# Side-chain swaps in a minibinder against an ArsR family transcriptional regulator

Target, an ArsR family transcriptional regulator or one domain of it: MRDIIRQEARLIILRELYAQTNYALNDALLQQTLETFGIARPREWVREEIAYLEQLGAVTKTSAGSVTVARLAPKGVGHVERRQGVGGVKRPSPPEE

Starting minibinder, 63 residues: QSARERERERSERKFRRDMETFARNITKTMNGKEIVEIMRLILMSADKPGDKAIAIEFLKMFQ

Backbone model:
Amino acid sequence: MRDIIRQEARLIILRELYAQTNYALNDALLQQTLETFGIARPREWVREEIAYLEQLGAVTKTSAGSVTVARLAPKGVGHVERRQGVGGVKRPSPPEE
Amino acid sequence: QSARERERERSERKFRRDMETFARNITKTMNGKEIVEIMRLILMSADKPGDKAIAIEFLKMFQ
Repeated sequence: MRDIIRQEARLIILRELYAQTNYALNDALLQQTLETFGIARPREWVREEIAYLEQLGAVTKTSAGSVTVARLAPKGVGHVERRQGVGGVKRPSPPEE
Repeated sequence: QSARERERERSERKFRRDMETFARNITKTMNGKEIVEIMRLILMSADKPGDKAIAIEFLKMFQ
């Protein structure tokens, strides 16, 4: 229960990256996206979620100073396409995709 | 003022090192277009003027 917001945020992050032509977004853009879904959190919080996803292999990250860029990795693609589970991430909705 | 300037210099040195590490490691896994796109995303998110200037410097090297 306490991780429900994090699990939701993680799915939103993966789906938004999936929608990009190059599968990549920076932490500020991901923060903005999460805000539109009602998850208003500091950039540091967003960077923590990106680090979690990278630790599990769902994304790769590039960091320069306080800036983080996330890029969807094949395992994350598999999660969004419902072929492969990523722990601690909400499952995608089956009917809509 | 002097403490603030030293902190800024440390931050900029770290940012530069991170960019150098990125540029060095990327040739193993990315093409030049992908590199430029990631560097643009870094530039967009960088808040400090010194960091933006460094990011622009690196972008020029790959264009």

The site on the target consisted mainly of strand residues (A24, L25, N26, T62, S63, A64, V67, V69 and R71), with N22 and G65 in loops and L29 and R43 in helices. Helix 1 of the binder laid F15, D18, M19 and F22 along the target stretch from T62 to G65. Helix 2 presented the nonpolar I38, L41, I42 and M44, followed by S45. Salt bridges joined binder E34 to target R71 and binder D47 to target R43.

All structures and binding effects described here were computed, not measured. Each round was compared with the baseline, meaning the best design up to that point.

Round 1. With M19F in helix 1 and E37D in helix 2, the binder was predicted to bind more weakly. M19 had rested on target A64, while E37 only grazed target N22. The variant could not be placed reliably, so the effects of the bulkier ring and the shorter acid remained unresolved.

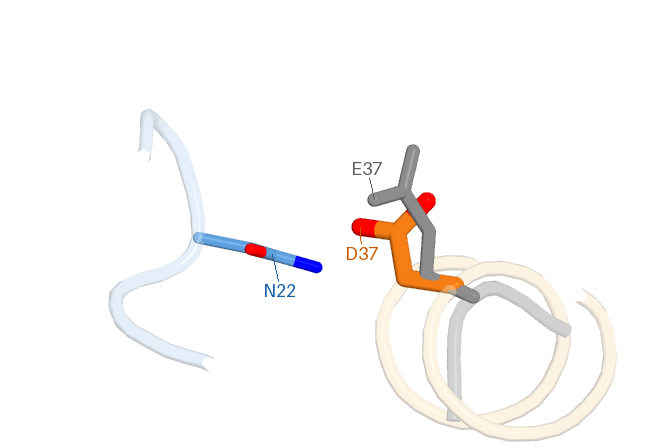
E37D near target N22, with the old side chain in gray, the new one in orange and the target in blue. The close-ups each come from a single predicted structure, whose polar contacts are dashed; the discussion ignores those that don't recur across predictions.

Round 2. The helix 1 swap D18S was predicted to be deleterious. D18 had lain against target S63 and A64 and hydrogen-bonded to the backbone of G65. No dependable pose emerged, but serine, shorter and uncharged, may have been unable to replace that bond.

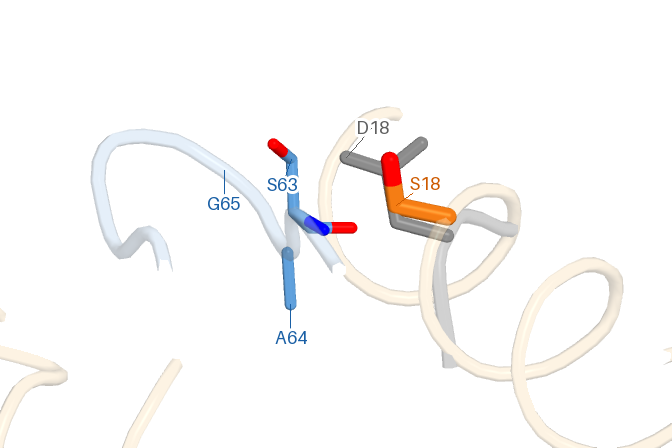
D18S laid onto the baseline pose, beside target S63, A64 and G65.

Round 3. When M30F in a loop was combined with S45T in helix 2, the modelled interface deteriorated. M30 had scarcely reached target R71, whereas S45 sat against target N26 and V67 and hydrogen-bonded to D27 and R43. Threonine's extra methyl group may have crowded this spot, although the pose was uncertain and the phenylalanine could also have contributed.

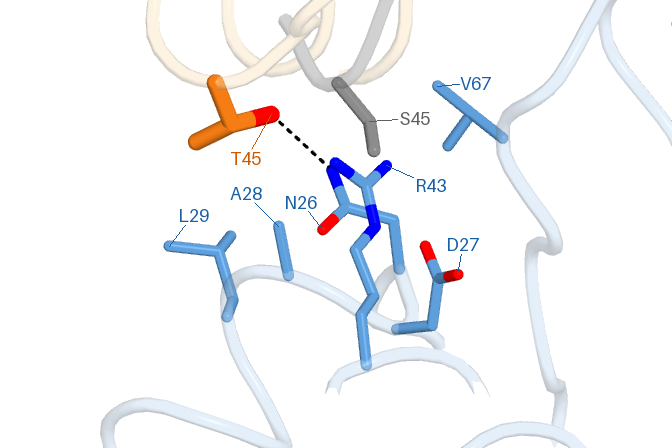
S45T among target N26, D27, R43 and V67.

Round 4. F15T and E34Q together were predicted to weaken binding. F15 had covered target A64, and E34 had paired with target R71. The swaps removed an aromatic surface and a negative charge; without a trustworthy pose, either remained a plausible cause.

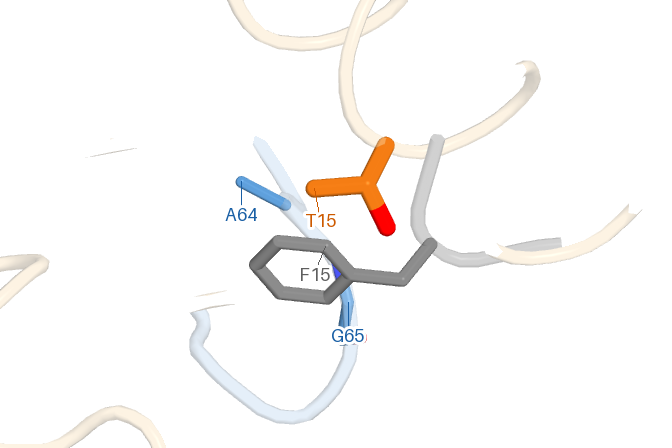
F15T beside target A64 and G65.

Round 5. With S45G, the binder was predicted to bind far more tightly, and this variant became the baseline. Glycine gave up serine's packing and its side-chain hydrogen bonds to target D27 and R43, keeping only the backbone bond to R43. Binder I42 also lost touch with target V67. These losses do not explain a gain, but the serine may have cost more in crowding or burial of its hydroxyl than its bonds repaid.

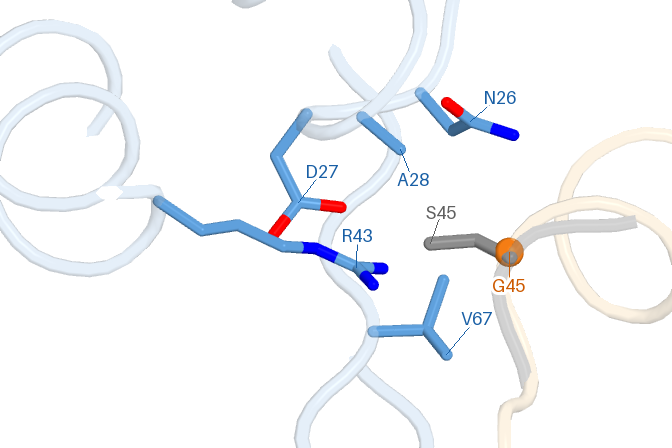
S45G with target N26, D27, R43 and V67.

Round 6. G45K and the adjacent loop swap A46L were predicted to be strongly deleterious. G45 had bonded to target R43 through its backbone, and A46 had brushed target V67. The variant had no reliable placement. A long lysine would be hard to fit if space at position 45 was tight, though the leucine's share was unknown.

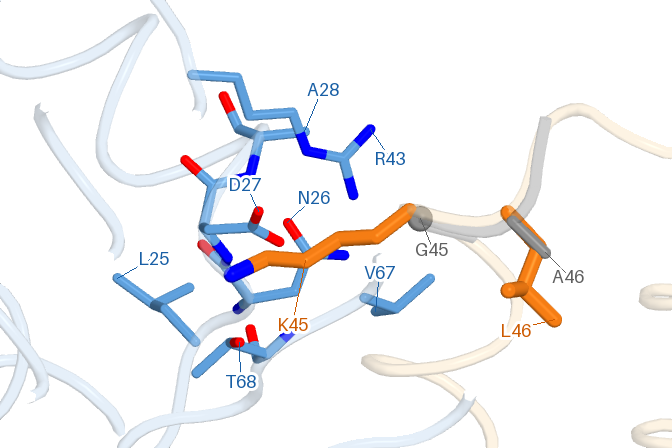
G45K and A46L laid onto the baseline pose, near target N26, D27, R43 and V67.

Round 7. After the helix 2 swaps I38E and M44L, the modelled interface deteriorated. I38 had packed against target T62 and V69; E38 kept V69 and formed a salt bridge with R71. However, binder E34 lost its own bridge to that arginine, suggesting that the acids competed. L44 lacked methionine's contact with target L29, and binder D47 parted from target R43.

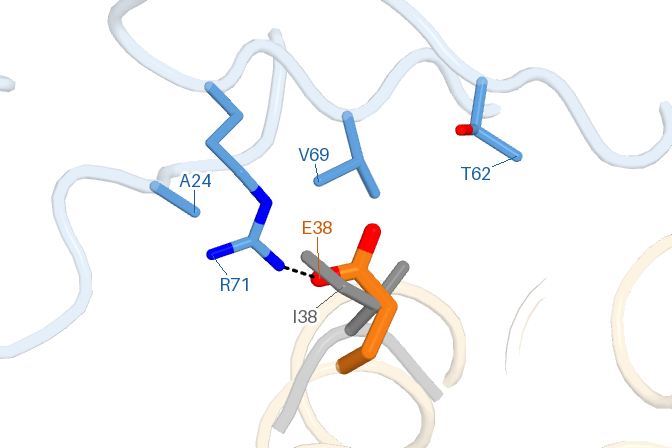
I38E with target A24, T62, V69 and R71.

Round 8. The helix 1 pair M19I and F22Q was predicted to be neutral and was not kept. I19 only skimmed target A64, and binder I38 lost contact with target V69. Q22 stayed against target T62, as phenylalanine had, and added a hydrogen bond to the S63 backbone. The new bond may have offset the poorer packing.

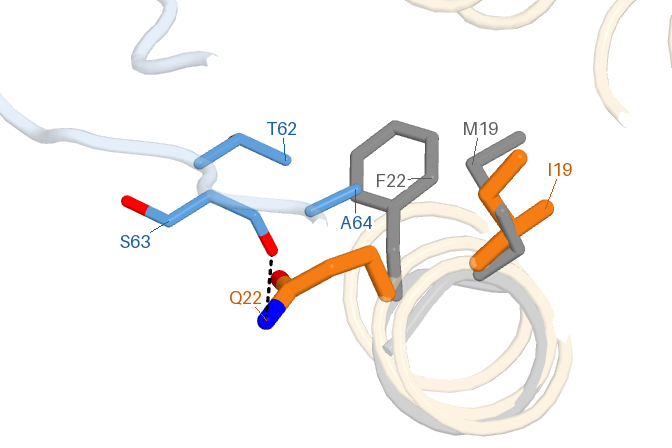
F22Q and M19I along target T62, S63 and A64.

Round 9. The variant carrying I38Q and M44S was predicted to bind more weakly. Packing against target T62, V69 and L29 gave way to hydrogen bonds from Q38 to target R71 and from S44 to target N26. Binder E34 lost its salt bridge, and M19 left target A64. Polar groups must shed water to form such bonds, which probably made them poor substitutes for nonpolar contact here.

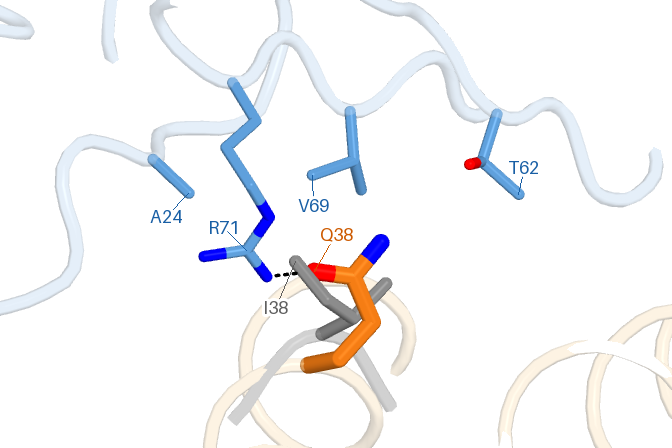
I38Q facing target A24, T62, V69 and R71.

Round 10. With D18L and F22L, the modelled interface deteriorated sharply. The leucines still met target A64 and T62, but L18 could not make aspartate's hydrogen bond to the target G65 backbone, a likely part of the cost. Binder M19 and I38 also lost packing, while F15 gained contact with target G65 and D47 bonded to target S66.

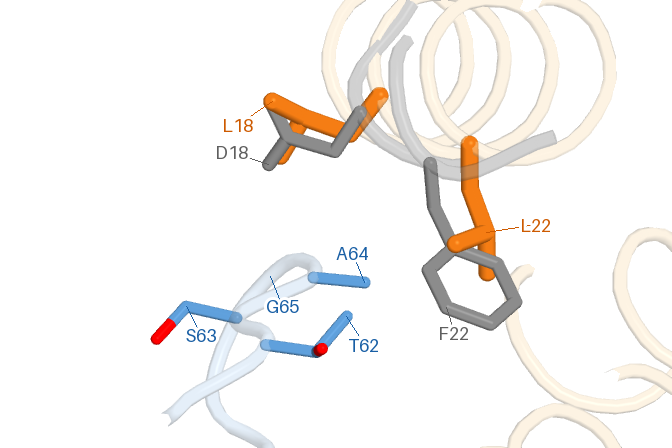
D18L and F22L along target T62, S63, A64 and G65.

Round 11. D18Y with M30Q was predicted to bind much more weakly. Tyrosine lay over target A64 and G65 without the backbone hydrogen bond, and Q30 lost methionine's faint contact with target R71. Binder M19 and I38 slipped off target A64 and V69, respectively. Extra surface at position 18 seemed unable to replace the polar bond, though the swaps were not separated.

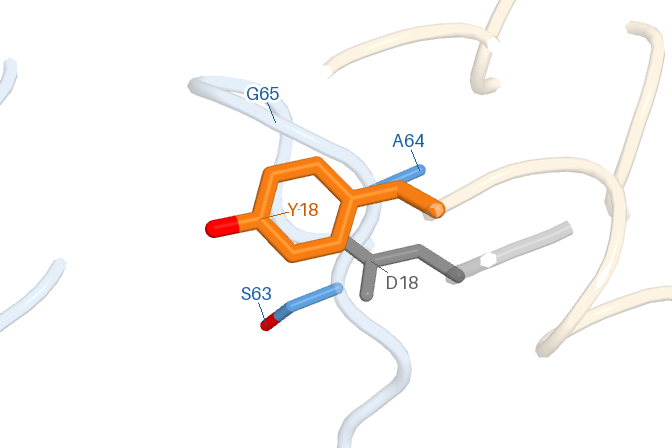
D18Y beside target S63, A64 and G65.

Round 12. Combining D18E with I38Y was predicted to be deleterious. The longer E18 preserved the bond to target G65 but no longer rested on A64. Y38 left target T62 and spread across A24, V69 and R71. Binder F15 gained target G65, but M19's packing and D47's salt bridge disappeared, perhaps because the larger side chains shifted the binder.

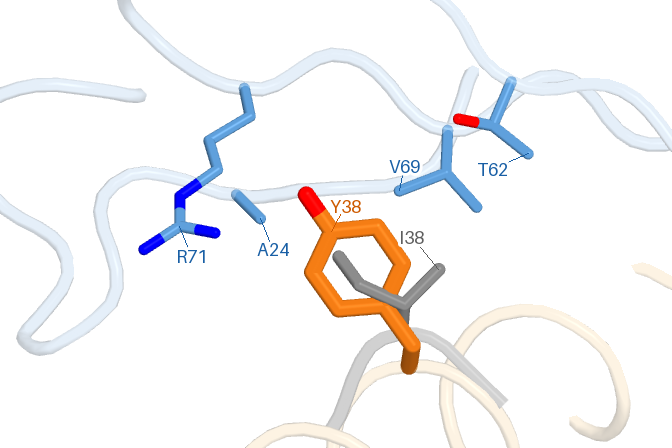
I38Y among target A24, T62, V69 and R71.

Round 13. L43A in helix 2 left predicted binding essentially unchanged, and the baseline stayed. Neither leucine nor alanine made lasting contact with the target, which probably explains the tolerance.

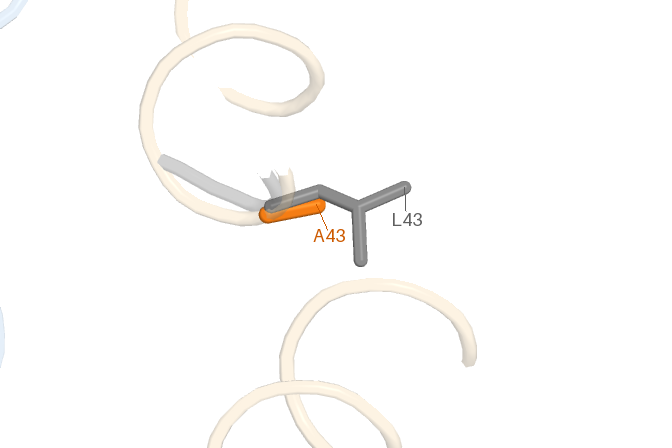
L43A, with no target residue close enough to be drawn.

Round 14. The single swap I42W in helix 2 was predicted to be strongly deleterious. Isoleucine had touched target A64, whereas tryptophan reached T62, A64, V67 and V69. Meanwhile, binder I38 lost its contact with target T62. The large ring probably overfilled the space between helix and strands, a reminder that broader contact need not mean a better fit.

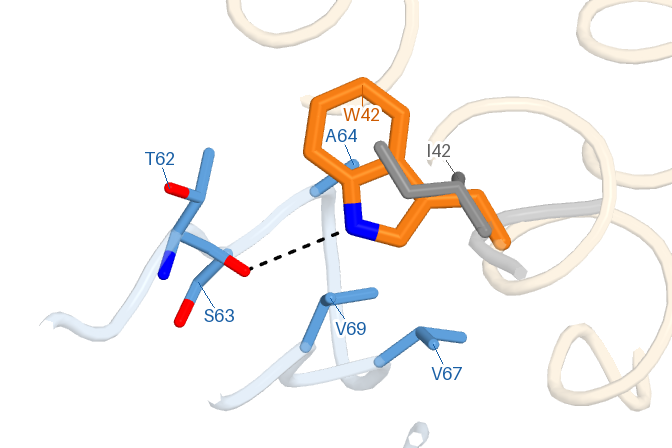
I42W against target T62, A64, V67 and V69.

Round 15. With E37G in helix 2 and L59I in helix 3, the modelled interface improved, and both swaps entered the baseline. G37, like the glutamate before it, only grazed target N22, and position 59 had no steady partner on the target in either form. The contacts did not explain the gain, and neither swap could be credited alone.

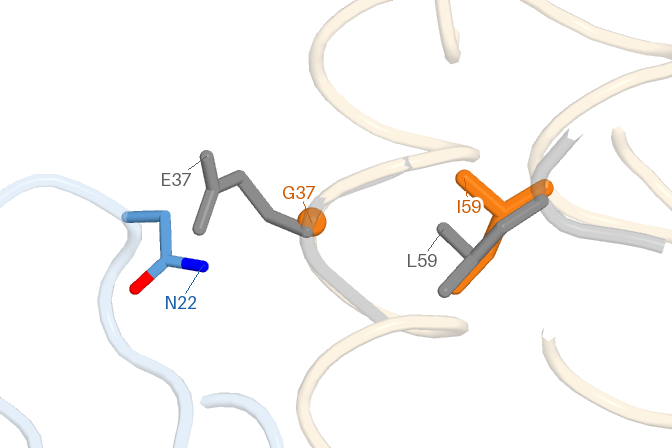
E37G and L59I, shown with target N22.

Round 16. E34A and L41V gave a binder predicted to bind more weakly. Alanine could not form the salt bridge with target R71. V41 retained leucine's contacts with target A24, L25 and V69 and its backbone bond to N26, against which it now also packed, but binder I38 lost target V69. The missing charge was a plausible cause, as was valine's poorer suitability for a helix.

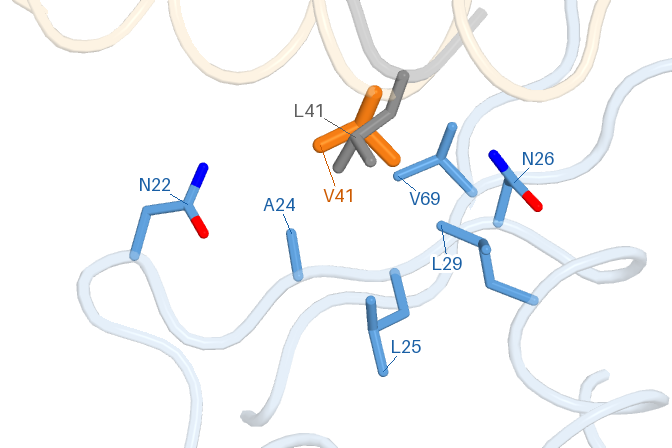
L41V with target A24, L25, N26 and V69.

Round 17. F22S with A46I was predicted to be beneficial, and the pair was carried forward. S22 exchanged phenylalanine's packing against target T62 for a hydrogen bond to the S63 backbone, while I46, like alanine, merely brushed target V67. Binder F15 gained contact with target G65, and D47 lost its bridge to target R43. A small polar residue may suit the strand's available backbone, though the isoleucine could also have contributed.

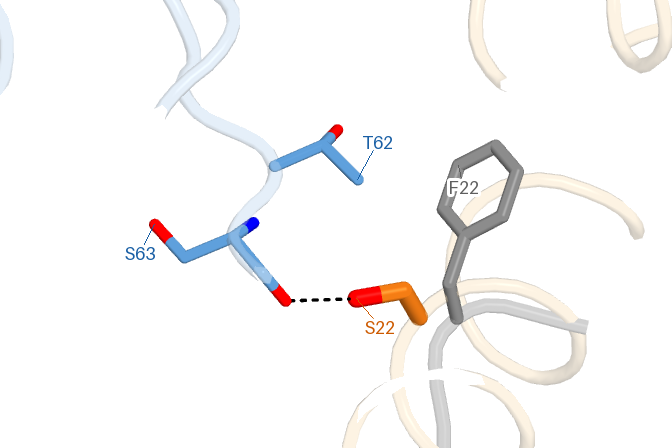
F22S beside target T62 and S63.

Round 18. On swapping in I26R in helix 1, the modelled interface deteriorated. In the baseline, I26 rested on target T62; arginine made only glancing contact with target T60, K61 and T62. A flexible, charged chain probably covered the threonine less well than compact isoleucine.

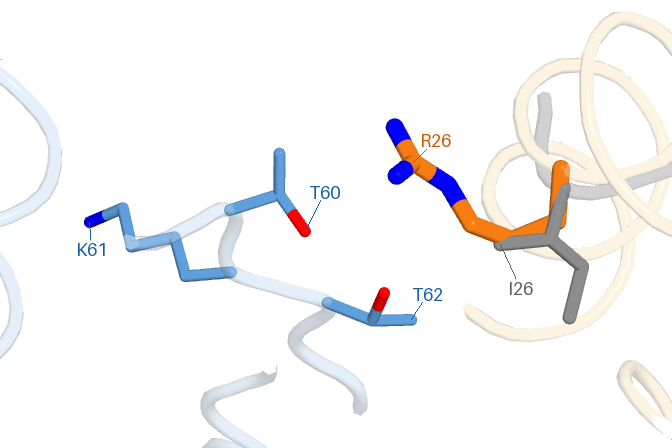
I26R near target T60, K61 and T62.

Round 19. The variant with D18A and L41K was predicted to bind far more weakly. Alanine removed the side chain that bonded to target G65, and lysine put a charge where L41 had nestled among target A24, L25 and V69. No credible pose was obtained, but either change could reasonably have been costly.

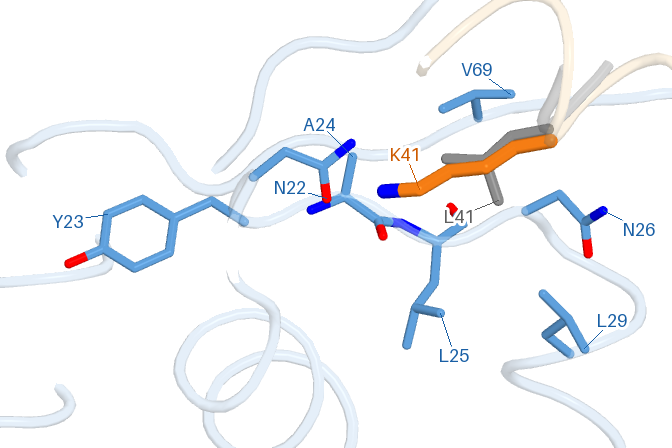
L41K laid onto the baseline pose, among target A24, L25, N26 and V69.

The best design overall came from round 17. It carried F22S, E37G, S45G, A46I and L59I, had a confidently modelled interface, and was predicted to bind far more tightly than the starting minibinder.

Final sequence: QSARERERERSERKFRRDMETSARNITKTMNGKEIVGIMRLILMGIDKPGDKAIAIEFIKMFQ

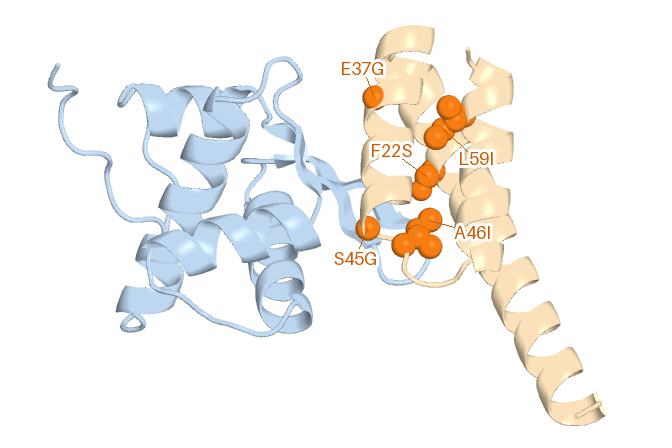
The final complex, with the target in pale blue, the binder in pale orange and the side chains that differ from the start as orange spheres.

Against this target, the predictions favored aliphatic side chains of moderate size on binder helix 2: I38 on target T62 and V69, L41 on target A24, L25 and V69, I42 on target A64, and M44 on target L29. Binder F15, M19 and I26 extended this cover over target T62, A64 and G65, and M30 rested on target R71. The clearest predicted gain came from glycine at binder position 45, which met target R43 through its backbone alone.

The favored polar contacts were binder D18 to the target G65 backbone, binder E34 to target R71 and, with the caveat that it arrived alongside A46I, binder S22 to the target S63 backbone. Single swaps argued against tryptophan at binder position 42, arginine at 26 and serine at 18. Less directly, paired swaps argued against larger residues at 45, polar or aromatic ones at 38, a charge at 41, and replacing F15, E34 or M44. Overall, the predictions favored a close, uncrowded nonpolar face, with short polar side chains reaching the target's backbone.